Supplementary Note: Single-Residue Edits to a Nanobody Against the mRNA Interferase RelE/StbE

The target is RelE/StbE from Bacillota, an mRNA interferase of the kind that serves as the toxin in bacterial toxin-antitoxin systems. The chain studied may be one domain of the full protein. The binder is a nanobody of 120 residues, and both chains are numbered sequentially from their first residue.

Target sequence: MKKTHKIIIEKKAAKFLASQPPEQQKRLARAISQLPEGNVIPLKGYKSLYRLRVGDYRIIFTIKENELLILVLSIGNRGDVYKKL
Starting nanobody sequence: QVQLQESGGGLVQPGGSLRLSCAASGSFISPFFMGWYRQAPGKQREQVATIFSDGDIEYADSVKGRFTISRDNAKNTVYLQMNSLKPEDTAVYYCNAGVRISPNRPELSWGQGTQVTVSS

The two are predicted to dock like this:
Amino acid sequence: MKKTHKIIIEKKAAKFLASQPPEQQKRLARAISQLPEGNVIPLKGYKSLYRLRVGDYRIIFTIKENELLILVLSIGNRGDVYKKL
Amino acid sequence: QVQLQESGGGLVQPGGSLRLSCAASGSFISPFFMGWYRQAPGKQREQVATIFSDGDIEYADSVKGRFTISRDNAKNTVYLQMNSLKPEDTAVYYCNAGVRISPNRPELSWGQGTQVTVSS
Repeated sequence: MKKTHKIIIEKKAAKFLASQPPEQQKRLARAISQLPEGNVIPLKGYKSLYRLRVGDYRIIFTIKENELLILVLSIGNRGDVYKKL
Repeated sequence: QVQLQESGGGLVQPGGSLRLSCAASGSFISPFFMGWYRQAPGKQREQVATIFSDGDIEYADSVKGRFTISRDNAKNTVYLQMNSLKPEDTAVYYCNAGVRISPNRPELSWGQGTQVTVSS
């Protein structure tokens, strides 16, 4: 039996994905599909916020374990991803 | 698992209009965006118009007021109404969609493109 999280792409992240060229969309979608695995660290000061690194990209997501759910909240380059958090 | 089919491209004179359609087919749970890109010869592909699941719409500055994106949810189809066309609008127009195809898997899909030519 394989434990998998439902993955929801929130609007801010969807807007960023839609703005990216095809190769980067594919790369980001693949990394998102593998969550919560990958180059992930918890964000200080937040109980359930995490950051996934994909090259120069940062993906901010949260995990709701009670629902086996991951919400992808924002995507951006390095420092930019935190500006509207 | 998602196929996108564009239609409606063609040759038109400056000042003319065209309407592009993009029909999504295949197995998916829900879209989180659908929209249009274009690529002119020797240029990078650029976002033209995108509609999001909540109905929000974004346009490139160069097309605002001339192009209108709309969606028919019953047909999983988006349209791009292009008015007041200019030679600089000449490009291959691509449909792009982000959808959730299974609980843990997003998919970004592209159509094969449709040529729009505005000849002076």

The site on the target combines helical residues (K11, A14, K15, L17, A18, S19, P22, Q25, A29, I32, S33), strand residues (K6, I7, I9) and loop residues (T4, H5, Q20). It is therefore a greasy surface edged by lysines, with a few polar groups such as Q25. In the starting model, the nanobody's F32 and F33 (CDR1) cover the helical apolar patch, F52, D54, D56 and E58 (CDR2) face K11 and K15, and CDR3 runs along the strand and the far helix.

The structures are models, and every effect on binding is likewise a computational call, drawn from how a structure prediction model scores the interface; nothing here is measured. Each mutant is compared with the incumbent, the best design so far, which at first is the starting nanobody.

When D to N at position 56 is modeled, the complex with the target is predicted to be strongly destabilized. In the incumbent, D56 of CDR2 forms salt bridges with the target's K11 and K15. Asparagine is similar in size but uncharged, so the likely cost is the loss of that attraction. The model finds no reliable placement for the mutant, and the incumbent stays.

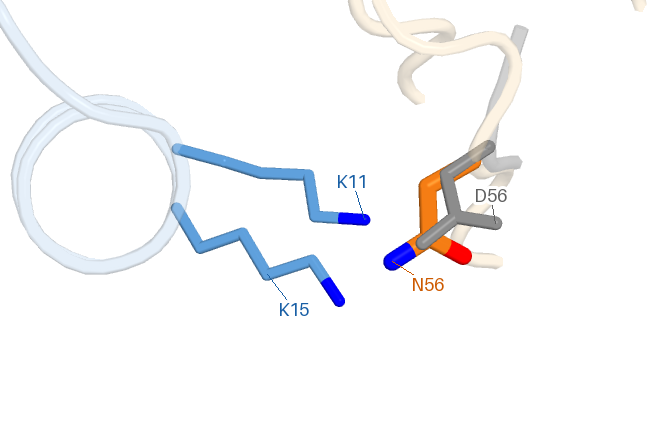
D56N in CDR2, laid onto the earlier design's pose, near target residues K11 and K15, with the old side chain gray, the new one orange and the target's residues blue. Dashes in these pictures mark polar contacts in a single prediction; the text follows the consensus of the predictions, so the two can differ.

When P to T at position 106 is introduced, the complex is predicted to be far weaker. P106 sits in CDR3 against the target's I32 and S33. Threonine brings a polar hydroxyl to a partly greasy contact, which may be the problem. The mutant's pose is too uncertain to show what T106 touches, and the edit is dropped.

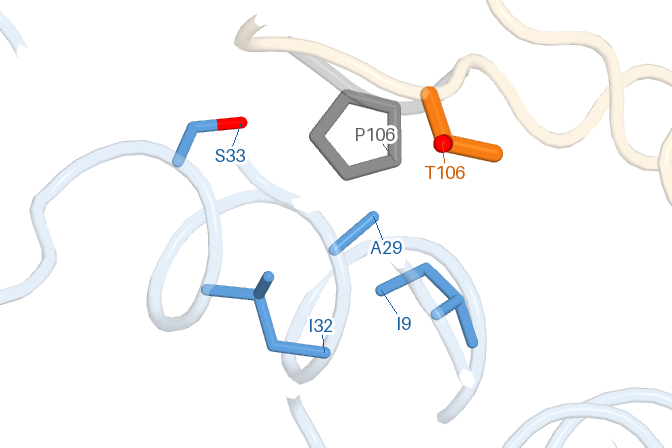
P106T in CDR3, laid onto the earlier design's pose, near target residues I9, A29, I32 and S33.

On the matter of F to L at position 33, predicted binding suffers badly. F33 in CDR1 lies against L17 and A18 of the target. Leucine is still greasy but lacks the aromatic ring, so hydrophobicity alone is probably not enough here. The modelled interface is no longer well defined, and the incumbent is unchanged.

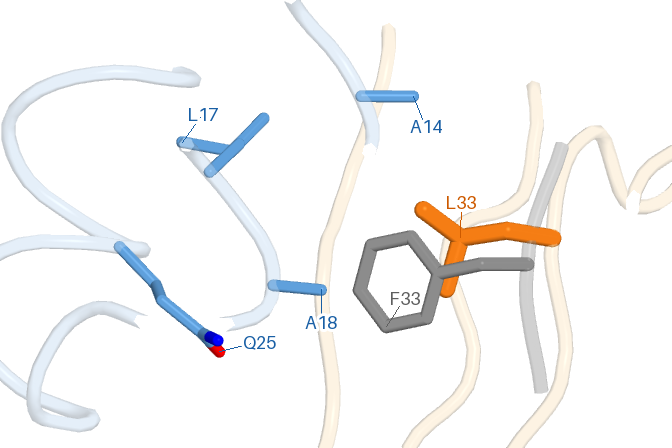
F33L in CDR1, near target residues A14, L17, A18 and Q25.

The D to R variant at position 56 has a predicted grip on the target far looser than before. Arginine replaces the negative charge that pairs with K11 and K15 by a positive one, and like charges repel, which probably accounts for the loss. No dependable pose emerges, and D56 is kept.

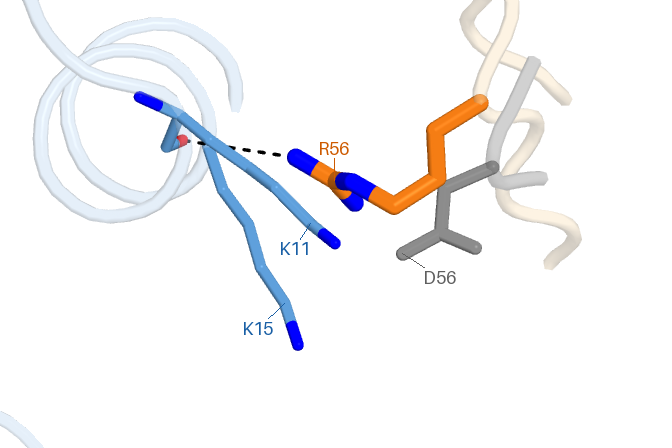
D56R in CDR2, near target residues K11 and K15.

When F to H at position 52 is modeled, the complex is predicted to be strongly destabilized. F52 of CDR2 rests on the target's A14 and K15. Histidine is also aromatic, but it is smaller and more polar, so it probably covers this surface less well. The prediction leaves the mutant's contacts unresolved, and F52 remains in the incumbent.

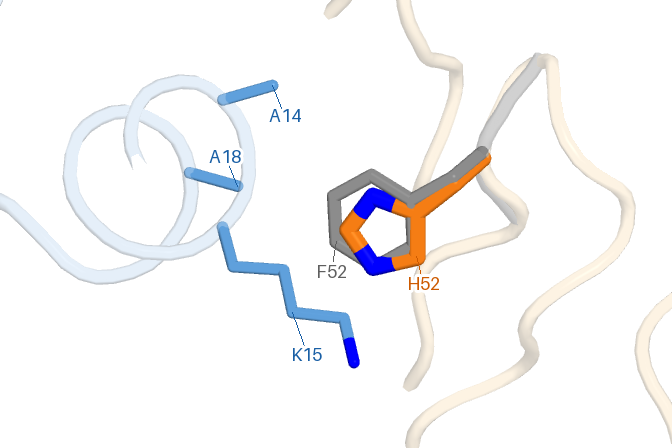
F52H in CDR2, laid onto the earlier design's pose, near target residues A14, K15 and A18.

When F to A at position 33 is introduced, the complex is predicted to be much weaker. Alanine removes nearly all of the side chain that covers L17 and A18, and the lost bulk is the likely reason. The binding mode becomes uncertain in the model, and F33 is retained.

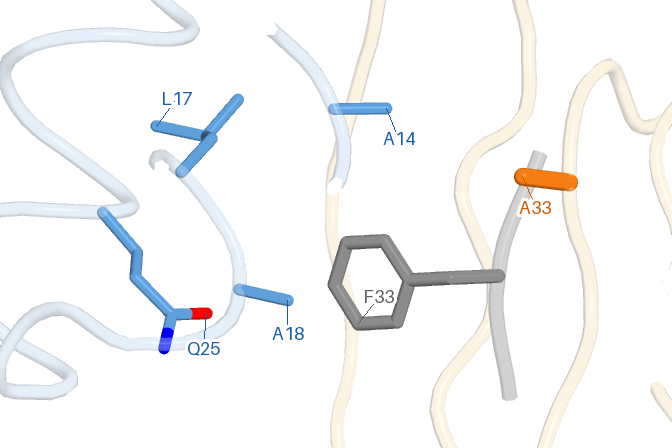
F33A in CDR1, near target residues A14, L17, A18 and Q25.

On the matter of L to D at position 108, predicted binding suffers greatly. L108 in CDR3 sits against the target's Q25 and A29. Aspartate is smaller and charged, a poor exchange for a greasy side chain beside an alanine, and this plausibly explains the result. The mutant has no trustworthy arrangement on the target and is set aside.

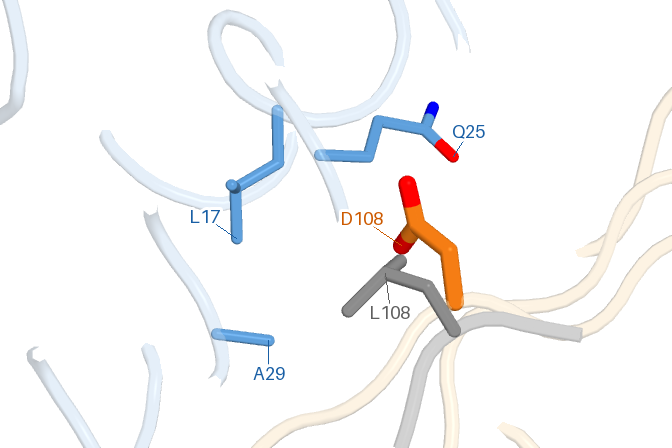
L108D in CDR3, laid onto the earlier design's pose, near target residues L17, Q25 and A29.

The D to N variant at position 54 has a predicted grip far looser than before. D54 of CDR2 both lies against K11 of the target and forms a salt bridge with it. Asparagine keeps the approximate size but not the charge, so the missing salt bridge is the likely cause. The model cannot place this mutant with confidence, and the incumbent stands.

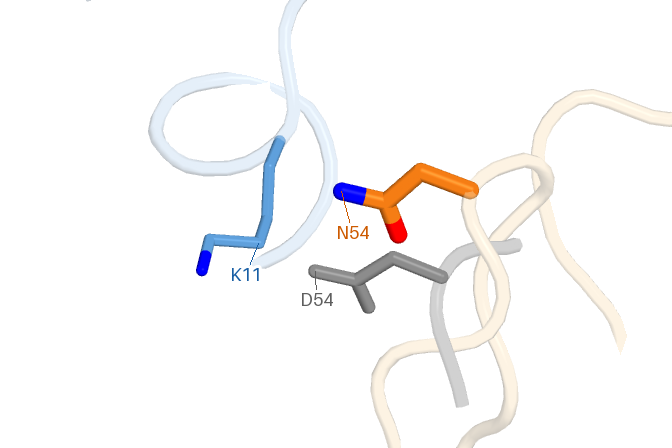
D54N in CDR2, near target residue K11.

When R to L at position 105 is modeled, the complex is predicted to be destabilized. R105 of CDR3 makes only a marginal contact with the target's S33, so little at the interface accounts for the loss. Leucine removes a positive charge, but whether that matters is unclear, and the mutant's own pose is unsettled. R105 stays.

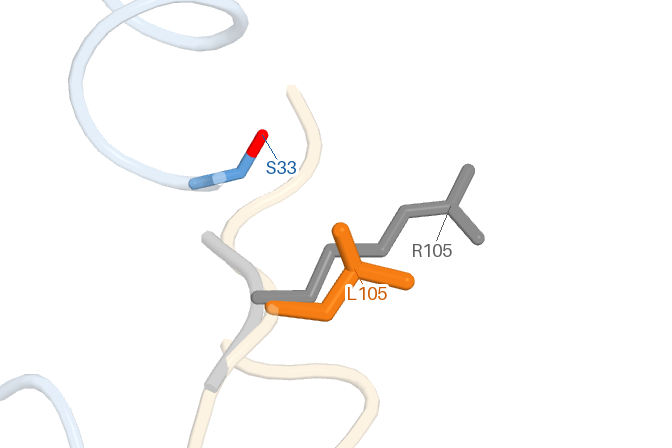
R105L in CDR3, near target residue S33.

When F to V at position 32 is introduced, the complex is predicted to be weaker. F32 in CDR1 reaches three greasy target residues, I9, A14 and L17. Valine is also greasy but much smaller and has no ring, so it probably cannot cover all three. The interface is not confidently predicted, and the edit goes no further.

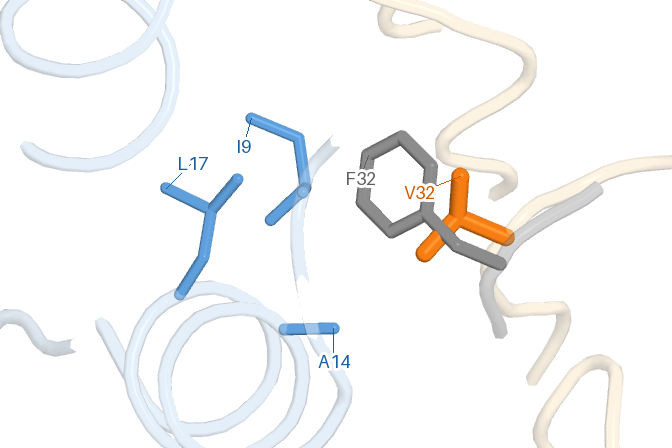
F32V in CDR1, near target residues I9, A14 and L17.

On the matter of F to Y at position 52, predicted binding improves. Y52 keeps the contacts with A14 and K15 that F52 makes, while elsewhere the nanobody's P103 no longer lies against the target's K6. The listed contacts therefore do not explain the gain. One possibility is that the added hydroxyl suits a surface that is part greasy and part charged, while the large ring is preserved. Y52 is carried forward in a new incumbent.

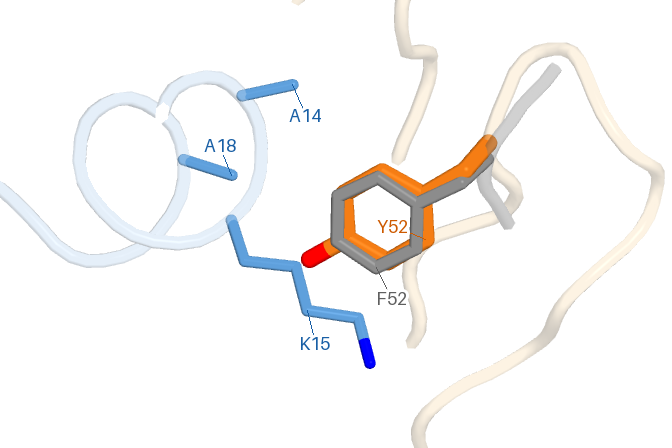
F52Y in CDR2, near target residues A14, K15 and A18.

The D to N variant at position 54, now tested beside Y52, has a predicted grip far looser than that of the new incumbent. D54 still pairs with the target's K11 in this background, and asparagine again removes the charge. The same inference holds: tyrosine at position 52 does not appear to make up for the lost salt bridge. The pose is again unreliable, and D54 remains.

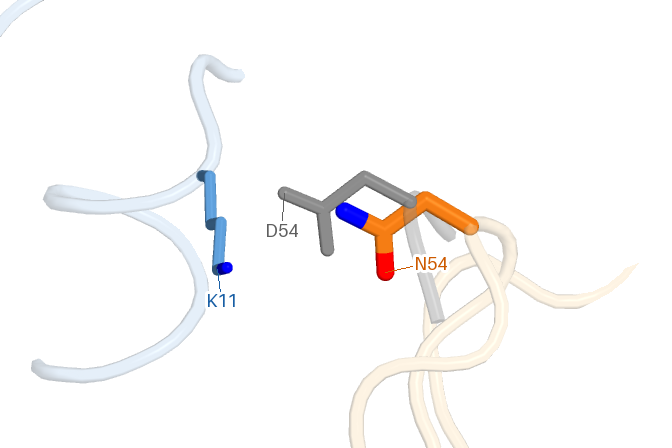
D54N in CDR2, beside Y52, near target residue K11.

When N to D at position 96 is modeled, the complex is predicted to be strongly destabilized. N96 of CDR3 hydrogen-bonds to the target's Q25. Aspartate is nearly the same size but negatively charged, and a charge facing a neutral partner may be less welcome than an amide. No firm contacts can be read from the mutant's model, and N96 is kept.

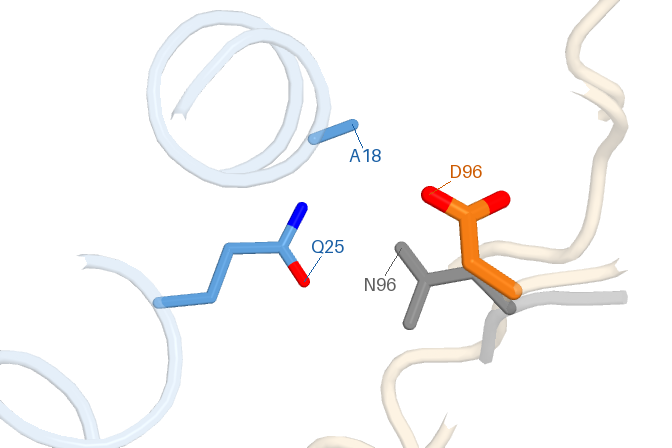
N96D in CDR3, near target residues A18 and Q25.

When F to W at position 33 is introduced, the complex is predicted to be far weaker. Tryptophan keeps the aromatic character that leucine and alanine lack, but it is larger than phenylalanine, so the space beside L17 and A18 may not admit it. The model gives no clear placement, and F33 stays.

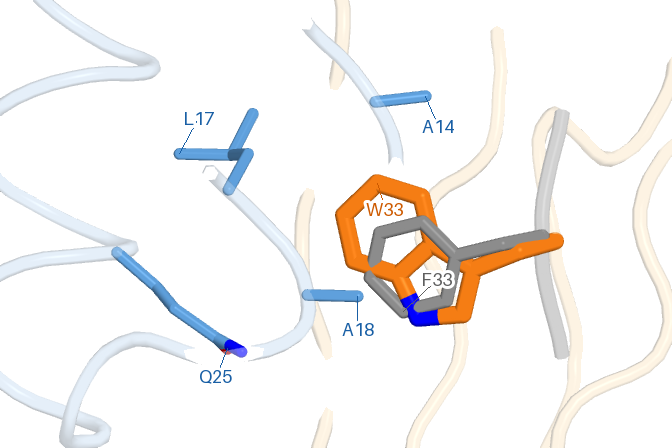
F33W in CDR1, near target residues A14, L17, A18 and Q25.

On the matter of E to F at position 58, predicted binding suffers. E58 of CDR2 lies along the target's K15 and forms a salt bridge with it, whereas F58 holds no steady contact with the target. D56 gains a contact with K11, and R100 no longer sits close to the like-charged K6, yet neither change offsets the loss. The missing charge pair is the probable reason, and E58 is retained.

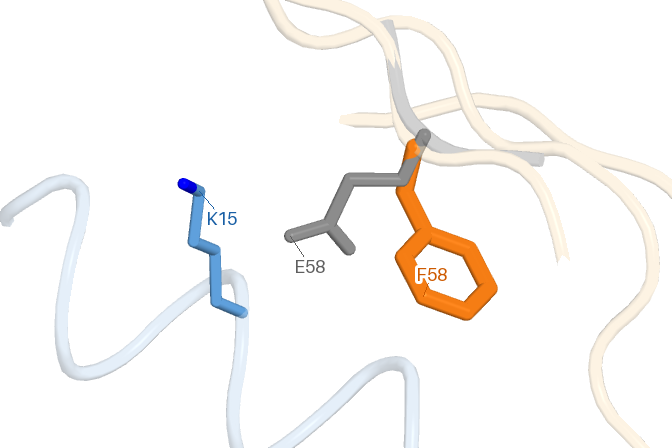
E58F in CDR2, near target residue K15.

The R to F variant at position 100 has a predicted grip tighter than before. In the incumbent, R100 of CDR3 places its positive charge near the target's K6, an unfavorable pairing. F100 instead lies against I7 and I9, and D56 additionally comes to rest against K11. Exchanging a like-charge clash for greasy contact is the likely source of the gain. F100 joins Y52 in the incumbent.

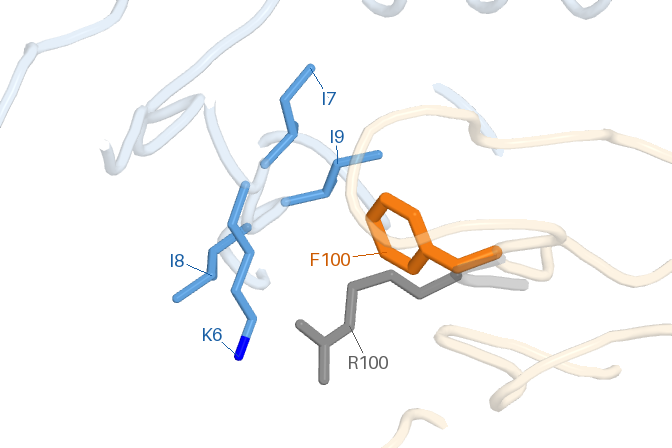
R100F in CDR3, near target residues K6, I7, I8 and I9.

This last incumbent is the best design overall. It carries F to Y at position 52 and R to F at position 100, and it is predicted to bind far better than the starting nanobody, with a confidently modelled interface.

Final nanobody sequence: QVQLQESGGGLVQPGGSLRLSCAASGSFISPFFMGWYRQAPGKQREQVATIYSDGDIEYADSVKGRFTISRDNAKNTVYLQMNSLKPEDTAVYYCNAGVFISPNRPELSWGQGTQVTVSS

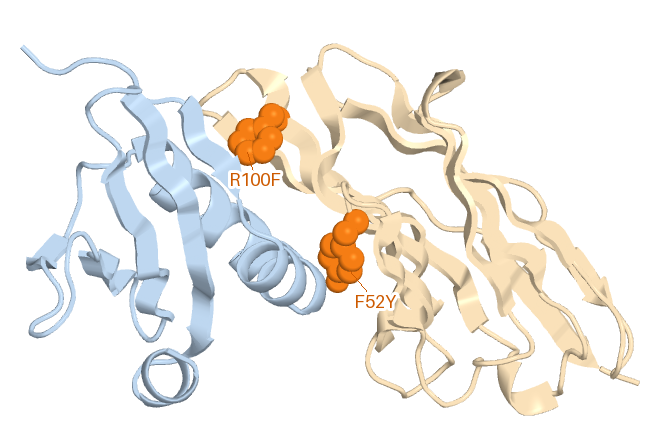
The whole final complex, with the target pale blue, the binder pale orange and the side chains that differ from the start shown as orange spheres.

Taken together, the predictions favor a binder that matches the site's two characters, greasy and positively charged. Against the target's K11 and K15, they favor acids at positions 54, 56 and 58: neutral replacements fail at all three, and a positive one fails at 56. Against the apolar patch around I9, A14, L17 and A18, they favor phenylalanine at 32 and 33. Position 33 is especially strict, since smaller and larger side chains both fail. Position 52 favors a large aromatic ring, with tyrosine ahead of phenylalanine and histidine well behind, though the reason for tyrosine's advantage remains open.

In CDR3, the predictions favor a greasy aromatic at position 100, facing I7 and I9, over a positive charge near K6. They also favor keeping P106 beside I32 and S33, L108 beside Q25, and the neutral amide of N96 for its hydrogen bond to Q25. R105 is better kept too, although its contacts do not say why. Y37, P103, N104 and W110 also touch the target in the final model, but no edit tests them. What to avoid is positive charge near the target's lysines, loss of the acids that pair with them, and polar or undersized side chains where the surface is greasy. Whether any of these designs binds in reality remains unknown.